Mutation trials on an antibody Fv against a Flavobacteriales DUF177 domain-containing protein

This site on a DUF177 domain-containing protein from Flavobacteriales mixes leucines and aromatic rings with acidic side chains, across both helices and loops. A binder has to cover the greasy surface while leaving nearby charges with either a partner or access to water. Every structure and binding outcome here comes from computation, not experiment.

Target sequence: MKTLKEYTIPFSSLKNGKNLFSFELNRSFFETFNWEEFIDCSFKVDLSLIKSETMLDMNFTILGEVISLCDRCMDNLKLKLNNEYRQLIKFVENEQDVFKDELEFLSINSYEINIAPYLFEYCLLSMPKKKIHQKIQDCNQENIQILEQYLLTKEKVNEKTKENDEIDSRWDKLKELKNKK

Starting Fv: VH: EVQLQESGPSLVKPSQTLSLTCSVTGDSVSSDAWSWIRKFPGNKLEYMGYINNGGDTDYHPSLKSRISITRDTSKNQYYLQLNSVTTEDTATYYCASWFLYVWGAGTTVTVSS VL: DIVLTQSPATLSVTPGDSVSLSCRASQSVSFMLHWYQQKSHESPRLLIKYASNLLSGIPSRFSGSGSGTDFTLSINSVETEDFGMYFCQQSLRLIRTFGGGTKLEIK

A model of the two together, with the target as the first chain:
């Protein structure tokens, strides 16, 4: 994949100590992973890579802006994200001397590392679980009213319904209710 | 060196709550995301959910109604709570680091009357 | 949910045989597919990350291939220490899923 090569760090040529990298990630980066669920996104990731003879100590600082759907009203929601993640990678001299309780390791003969998967997963981990407009008045009130009518109708038809399955499908039903043919 | 160790009861009665602790040493529980995974008799693995470095959680859809993952940063521990257990929750429970490189030793929990 | 289907469920071999284990995803996971080994009374051990990247310390007789929906773990000349369970796992979603496993056992 043509974007993955630019996320390969040739750490063997780096000096020991702190090395700094910066990455700008947009939708095309996530599309490389077949991830197309962001309406739009812009991430800046600063990497502090501390190289020693025994390890790489990587600290990722993620600043992002993502356009996603609000979980409450299904309208566009802009999220600002700020998180940090640390990944330690130990060098091992013999591949057969692996310690089972290590987080991650590389052969001492390795010369590069592809960090694109770390960038991908850490950006996703930065998303909040509850993606809603901060104030309910910022939500699309028409959509909320439609969803409330759908839920009330369902309760009258089936008084002892399992809520988990029905809540998961309500977003698809909202689209149907708003789209009249 | 990061190490994970599960602890909790080995026997739980049906309809009760299963509570497990993962003790983390060698790293801070707030510096990473952490997982709970279980293995059923018959060798099937199920990813149960995670808690991220900010304390936010997400769970396998089949468990959302009865699972909770929490943490205590002062004790460097994170926890699994599974409500309303049945015999089908009998499994070996593992805690693991986010990329699943490091696993705890596992703790076997039997749900039986 | 991304379903991972492993085949065969059980593979009986003698040491020295070469084997291939299949993992198929219900939708594309790109290269975000990983392989684990679990021996009796042990925790799972990561062997291969991102379809084909062999972890340091894992014997070179292990290899992985594939992308998208079809993935293969190969063991060239199985050794007695290789018997146990093998699982694939996808990381395209934050809620991971595992395959049903392949048991590698001595014939």
């Amino acid at each position: 994949m043509k974007t993955l090569k630019e996320y390969t760090i040739p750490f063997s040529s780096l000096k020991n100590g702190k090395n700094l990298f910066s990455f700008e990630l947009n939708r095309s980066f996530f599309e490389t992973f077949n991830w197309e669920e962001f309406i739009d996104c812009s991430f800046k990731v600063d990497l502090s890579l501390i190289k020693s003879e025994t390890m790489l100590d990587m600290n990722f600082t993620i600043l992002g802006e993502v356009i996603s759907l609000c979980d409450r009203c299904m309208d566009n929601l802009k999220l600002k994200l700020n998180n940090e993640y640390r990944q330690l990678i130990k060098f091992v001299e013999n591949e057969q001397d692996v310690f089972k309780d290590e987080l991650e390791f590389l052969s001492i003969n390795s010369y590069e590392i592809n960090i694109a998967p770390y960038l991908f997963e850490y950006c996703l981990l930065s998303m909040p679980k509850k993606k809603i407009h901060q104030k309910i008045q910022d939500c699309n009130q028409e959509n909320i009213q439609i969803l409330e009518q759908y839920l009330l109708t369902k309760e009258k038809v089936n008084e002892k319904t399992k809520e988990n399955d029905e809540i998961d499908s309500r977003w698809d039903k909202l689209k149907e209710l708003k789209n009249k043919k | 060196e990061v190490q994970l160790q599960e602890s909790g009861p080995s026997l739980v009665k049906p309809s009760q709550t299963l509570s497990l602790t993962c003790s983390v040493t060698g790293d801070s529980v707030s510096s990473d995301a952490w997982s709970w995974i279980r293995k059923f008799p018959g060798n099937k693995l199920e990813y149960m959910g995670y808690i991220n470095n900010g304390g936010d959680t997400d769970y396998h859809p089949s468990l959302k109604s009865r699972i909770s993952i929490t943490r205590d940063t002062s004790k460097n521990q994170y926890y699994l709570q599974l409500n309303s257990v049945t015999t089908e929750d009998t499994a070996t429970y593992y805690c693991a680091s986010w990329f699943l490189y490091v696993w705890g030793a596992g703790t076997t929990v039997t749900v039986s009357s | 949910d991304i379903v991972l289907t492993q085949s065969p469920a059980t593979l009986s071999v003698t040491p020295g045989d070469s084997v291939s284990l299949s993992c198929r995803a219900s939708q594309s996971v790109s290269f975000m597919l990983h392989w684990y080994q679990q021996k009796s009374h042990e925790s799972p051990r990561l062997l291969i990350k991102y379809a084909s990247n062999l972890l340091s310390g894992i014997p070179s007789r292990f290899s992985g291939s594939g992308s998208g929906t079809d993935f293969t773990l190969s063991i060239n000349s199985v050794e007695t220490e290789d018997f146990g369970m093998y699982f694939c796992q996808q990381s395209l979603r934050l809620i991971r899923t595992f395959g049903g496993g392949t048991k590698l056992e001595i014939k």

Numbering is sequential along each chain and follows no antibody scheme. The starting Fv is the first running best.

Trial 1. Light-chain S91Y replaces a CDR-L3 serine that hydrogen-bonds to target E121. With S91Y in place, predicted binding is weaker than for the running best. The tyrosine rests against E121 without the hydrogen bond, so it probably shields a carboxylate while depriving it of a partner. Serine stays.

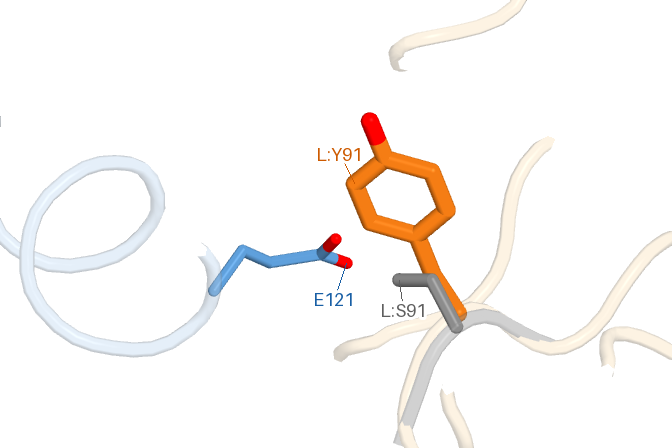
Light-chain S91Y beside target E121, with the old side chain gray, the new one orange and the target blue. Throughout, dashed lines are the polar contacts of just the one model drawn; the text follows the consensus of the predictions, so the two can differ.

Trial 2. Light-chain L94W enlarges a CDR-L3 leucine lying against target L124 and L125. Against the running best, L94W likely loses on predicted binding. The tryptophan finds no stable contact, which suggests that it is too bulky for this leucine patch. Elsewhere, heavy-chain D58 gains a salt bridge to target K129, and heavy-chain Y101 loses its hydrogen bond to target E104. Leucine stays.

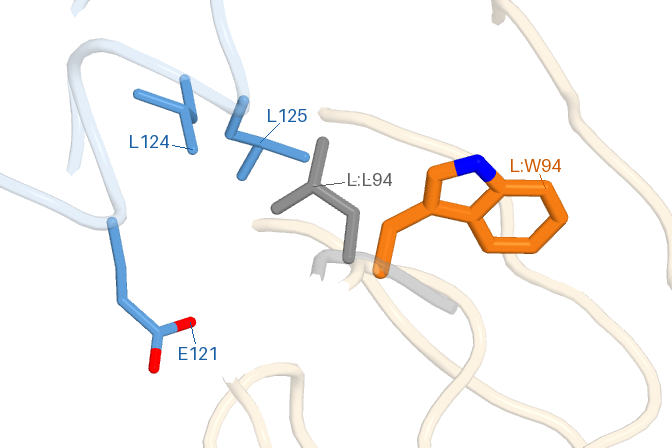
Light-chain L94W with target E121, L124 and L125.

Trial 3. Heavy-chain Y59H and F99I come together. Y59, in CDR-H2, has no consistent contact, while F99, in CDR-H3, sits against target Y118, E121 and Y122. The pair leaves the Fv a much weaker predicted binder and is dropped. H59 only grazes target K129, and I99 only grazes target Q87. The shorter, branched isoleucine plausibly cannot reach the tyrosines, though neither mutation is tested alone.

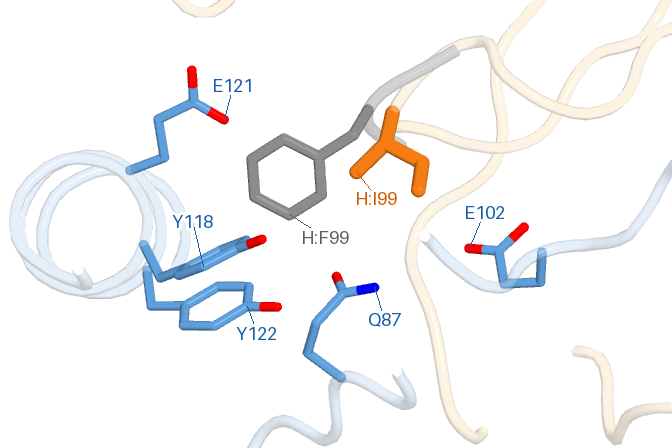
Heavy-chain F99I with target Q87, Y118, E121 and Y122.

Trial 4. Heavy-chain Y101R changes a CDR-H3 tyrosine that contacts target L103 and E104 and hydrogen-bonds to the latter. Judged against the running best, the variant's modelled hold is firmer. The arginine lies along target L103 and F105 and hydrogen-bonds to the backbone of target F99, while heavy-chain Q3 loses contact with target D101. A long, positive side chain probably suits this acidic stretch with its interspersed hydrophobic residues. Y101R is carried forward.

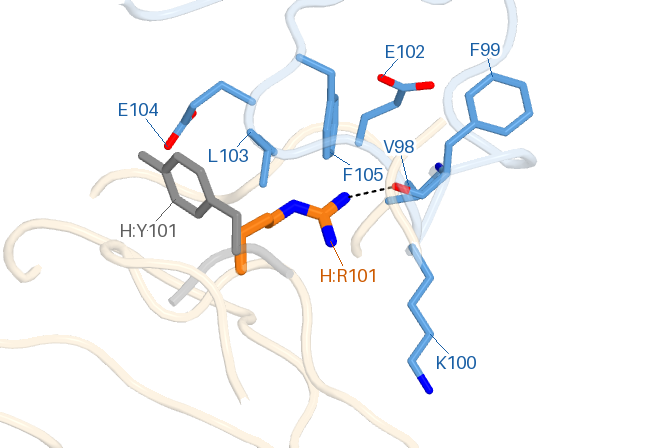
Heavy-chain Y101R with target F99, L103, E104 and F105.

Trial 5. Heavy-chain S31T and F99R alter a CDR-H1 serine that brushes target R86 and the phenylalanine on target Y118, E121 and Y122. Following these mutations, the Fv is expected to bind more tightly. T31 still only brushes R86. R99 keeps contact with both tyrosines, hydrogen-bonds to target Q87 and Y122, and forms a salt bridge with E121. That glutamate gives up its hydrogen bond to heavy-chain W98 and its salt bridge to light-chain R96. Arginine's reach and charge are the likely explanation, although its effect is not isolated. Both mutations are kept.

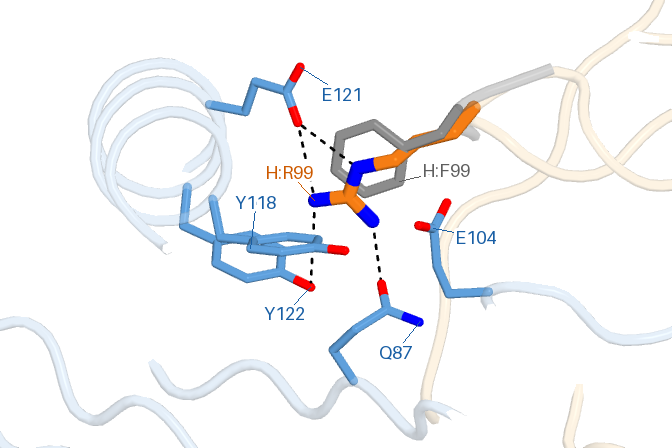
Heavy-chain F99R with target Q87, Y118, E121 and Y122.

Trial 6. Heavy-chain R101Y restores tyrosine where arginine now lies on target L103 and F105. The variant looks like a worse predicted binder than the running best. Tyrosine again touches L103 and hydrogen-bonds to target E104, but misses F105. Arginine's length or charge seems to be worth more than that bond, and it stays.

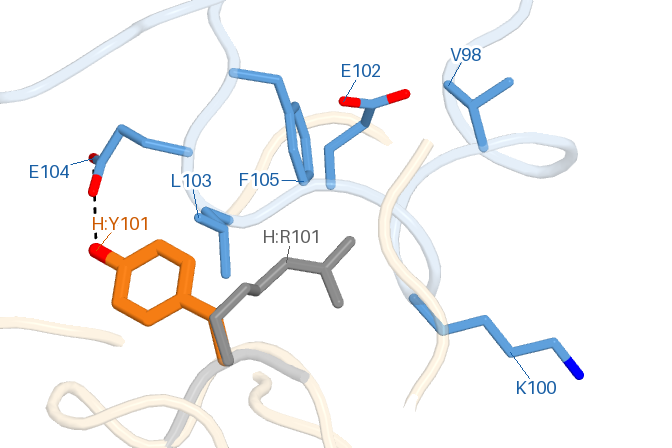
Heavy-chain R101Y with target L103, E104 and F105.

Trial 7. Light-chain F31T and K49L replace a CDR-L1 ring touching target M1, L4, F33 and P117, and a framework lysine salt-bridged to target E104. With both in place, computed binding is far weaker than for the running best. T31 makes no lasting contact, and L49 scarcely reaches E104. Lost hydrophobic cover, lost charge pairing or both could be responsible. Neither mutation is kept.

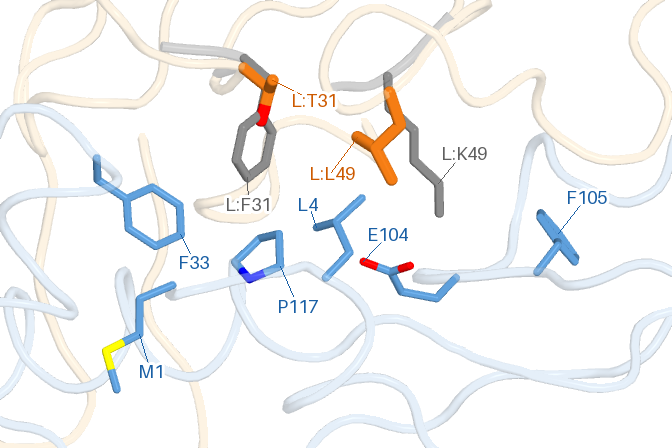
Light-chain F31T and K49L with target M1, L4, F33, E104 and P117.

Trial 8. Heavy-chain Y59H is paired with light-chain S30A. The tyrosine now skims target K129, and the CDR-L1 serine touches target F33 and hydrogen-bonds to the backbone of target T32. Against the running best, the pair likely ties on predicted binding. Histidine also skims K129. Alanine keeps the F33 contact without the bond, and light-chain S28 loses its hydrogen bond to target N34. These bonds appear dispensable, and the apparent tolerance of Y59H points toward F99I as the cost in trial 3. The running best stands.

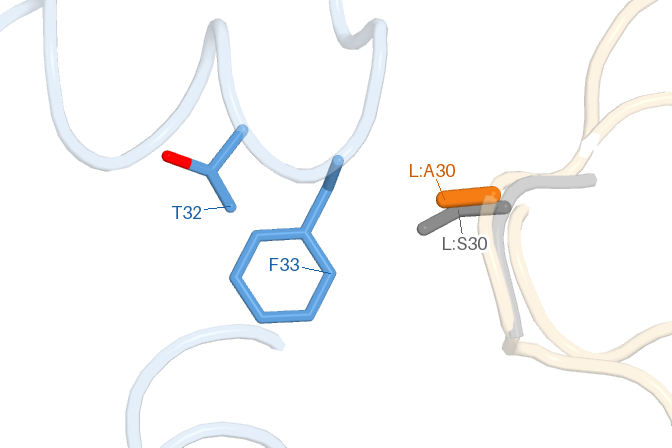
Light-chain S30A with target T32 and F33.

Trial 9. Light-chain S30R lengthens the same serine beside target T32 and F33. It leaves the Fv a weaker predicted binder. Arginine preserves the T32 backbone bond but leans on target N34 instead of F33. Since serine and alanine both touch F33, a small residue probably fits better here. Serine stays.

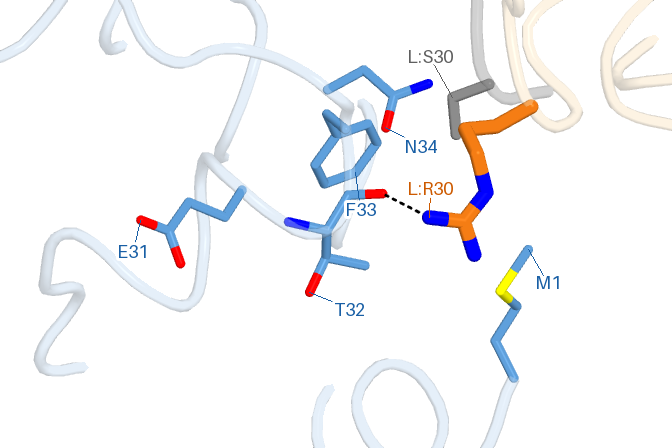
Light-chain S30R with target T32, F33 and N34.

Trial 10. Light-chain Y50E replaces a CDR-L2 tyrosine resting on target P117. Judged against the running best, the modelled hold is neither firmer nor looser. Glutamate still touches P117, now joined by light-chain M32, and heavy-chain R101 trades contact with target F105 for a salt bridge to target E104. The ring seems unnecessary, but the mutation is not adopted.

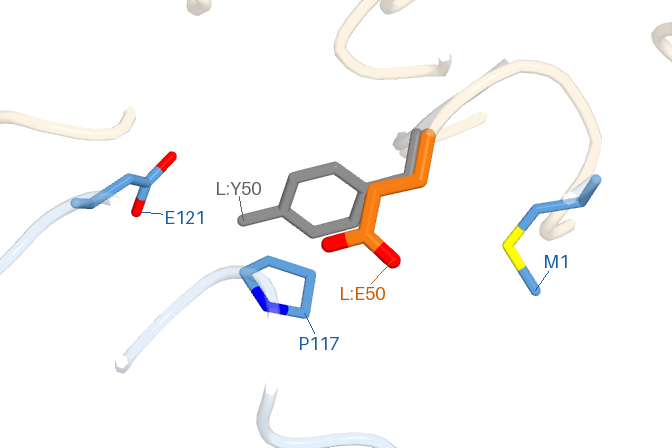
Light-chain Y50E with target M1, P117 and E121.

Trial 11. Heavy-chain S97M accompanies light-chain L92Y and L94T. S97, in CDR-H3, just reaches target L103. In CDR-L3, L92 contacts target F33 and F120, and L94 contacts target L124 and L125. Following these mutations, the Fv is expected to bind less tightly. Yet M97 settles on L103, T94 keeps both leucines, and Y92 adds hydrogen bonds to the backbone of target F33, N34 and W35. Heavy-chain R101 does shift from target L103 and F105 to E104, but the contacts do not clearly explain the loss. All three are dropped.

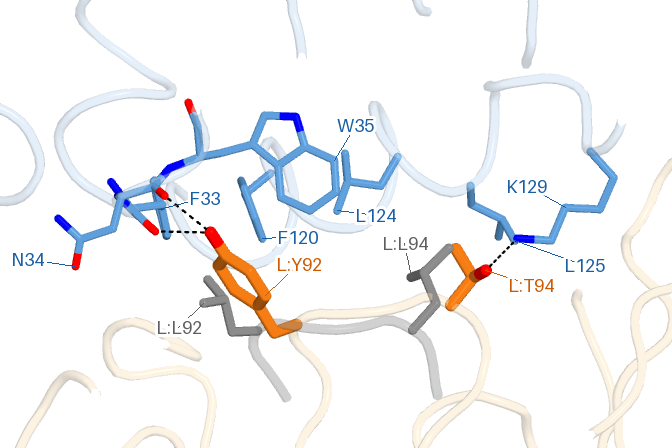
Light-chain L92Y and L94T with target F33, N34, W35, F120, L124 and L125.

Trial 12. Light-chain S56H changes a CDR-L2 serine that hydrogen-bonds to target N94 and touches target F105 and S107. The variant looks like neither a better nor a worse predicted binder than the running best. Histidine keeps F105 and S107 and loses the hydrogen bond, which presumably contributes little. Serine stays.

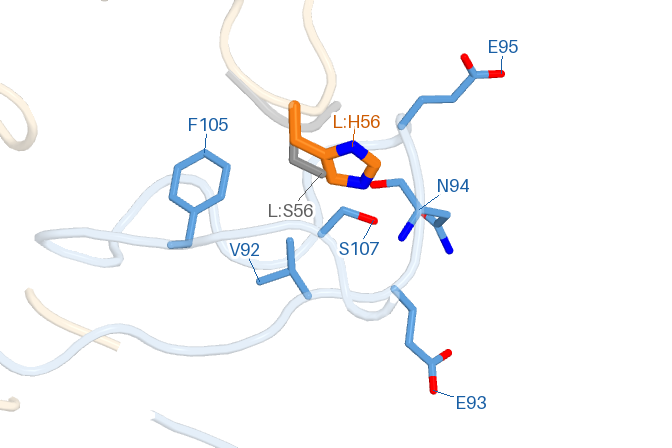
Light-chain S56H with target N94, F105 and S107.

Trial 13. Heavy-chain T31Q and light-chain F31I alter the threonine brushing target R86 and the ring on target M1, L4, F33 and P117. With both in place, predicted binding is about the same as for the running best. Glutamine also brushes R86, and isoleucine retains only M1. The ring's broad contact thus appears optional, so the loss in trial 7 may instead reflect threonine's polarity or the removal of light-chain K49. Neither mutation is kept.

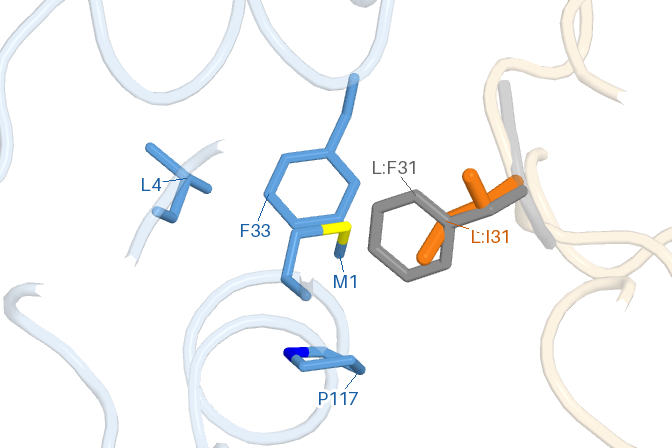
Light-chain F31I with target M1, L4, F33 and P117.

Trial 14. Heavy-chain N52L and G54N, both in CDR-H2, join light-chain L92T. N52 lies against target L125, G54 has no regular contact, and L92 touches target F33 and F120. Against the running best, the trio likely wins on predicted binding. L52 stays on L125, N54 remains unengaged, and T92 only skims target F33, W35, F120 and L124. Heavy-chain E1 leaves the like-charged target D101, and heavy-chain V2 moves its backbone hydrogen bond from D101 to target K100. A better hydrophobic match at L125 and reduced repulsion may both help, but no single mutation can be credited. All three are kept.

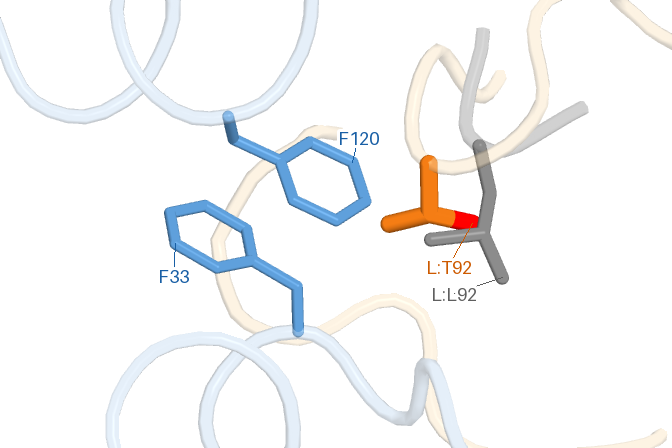
Light-chain L92T with target F33 and F120.

The overall best is the trial 14 design, predicted to bind far better than the start. It carries heavy-chain S31T, N52L, G54N, F99R and Y101R, plus light-chain L92T.

Final Fv: VH: EVQLQESGPSLVKPSQTLSLTCSVTGDSVSTDAWSWIRKFPGNKLEYMGYILNNGDTDYHPSLKSRISITRDTSKNQYYLQLNSVTTEDTATYYCASWRLRVWGAGTTVTVSS VL: DIVLTQSPATLSVTPGDSVSLSCRASQSVSFMLHWYQQKSHESPRLLIKYASNLLSGIPSRFSGSGSGTDFTLSINSVETEDFGMYFCQQSTRLIRTFGGGTKLEIK

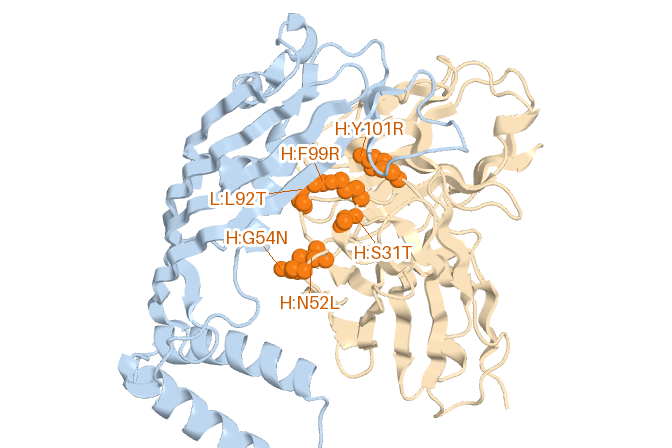
The whole final complex, with the target pale blue, the binder pale orange and side chains that differ from the start as orange spheres.

The predictions favor long, positive side chains in CDR-H3. Heavy-chain R99 pairs with target E121 while engaging target Q87, Y118 and Y122. Arginine beats tyrosine at heavy-chain 101 in both directions of the swap, although it shows no steady contact in the final model. Around this charged center, the favored design keeps hydrophobic cover: heavy-chain L52 and W98 and light-chain L94 on target L125, and light-chain F31 and M32 on target F33 and P117. Light-chain K49, which ends up paired with target E95, seems worth keeping, while light-chain 50 and 56 tolerate the substitutions tried.

The predictions disfavor bulky replacements at light-chain 30, 91 and 94, probably isoleucine at heavy-chain 99, and light-chain F31T combined with K49L. They appear to reward matched size and charge more reliably than extra hydrogen bonds.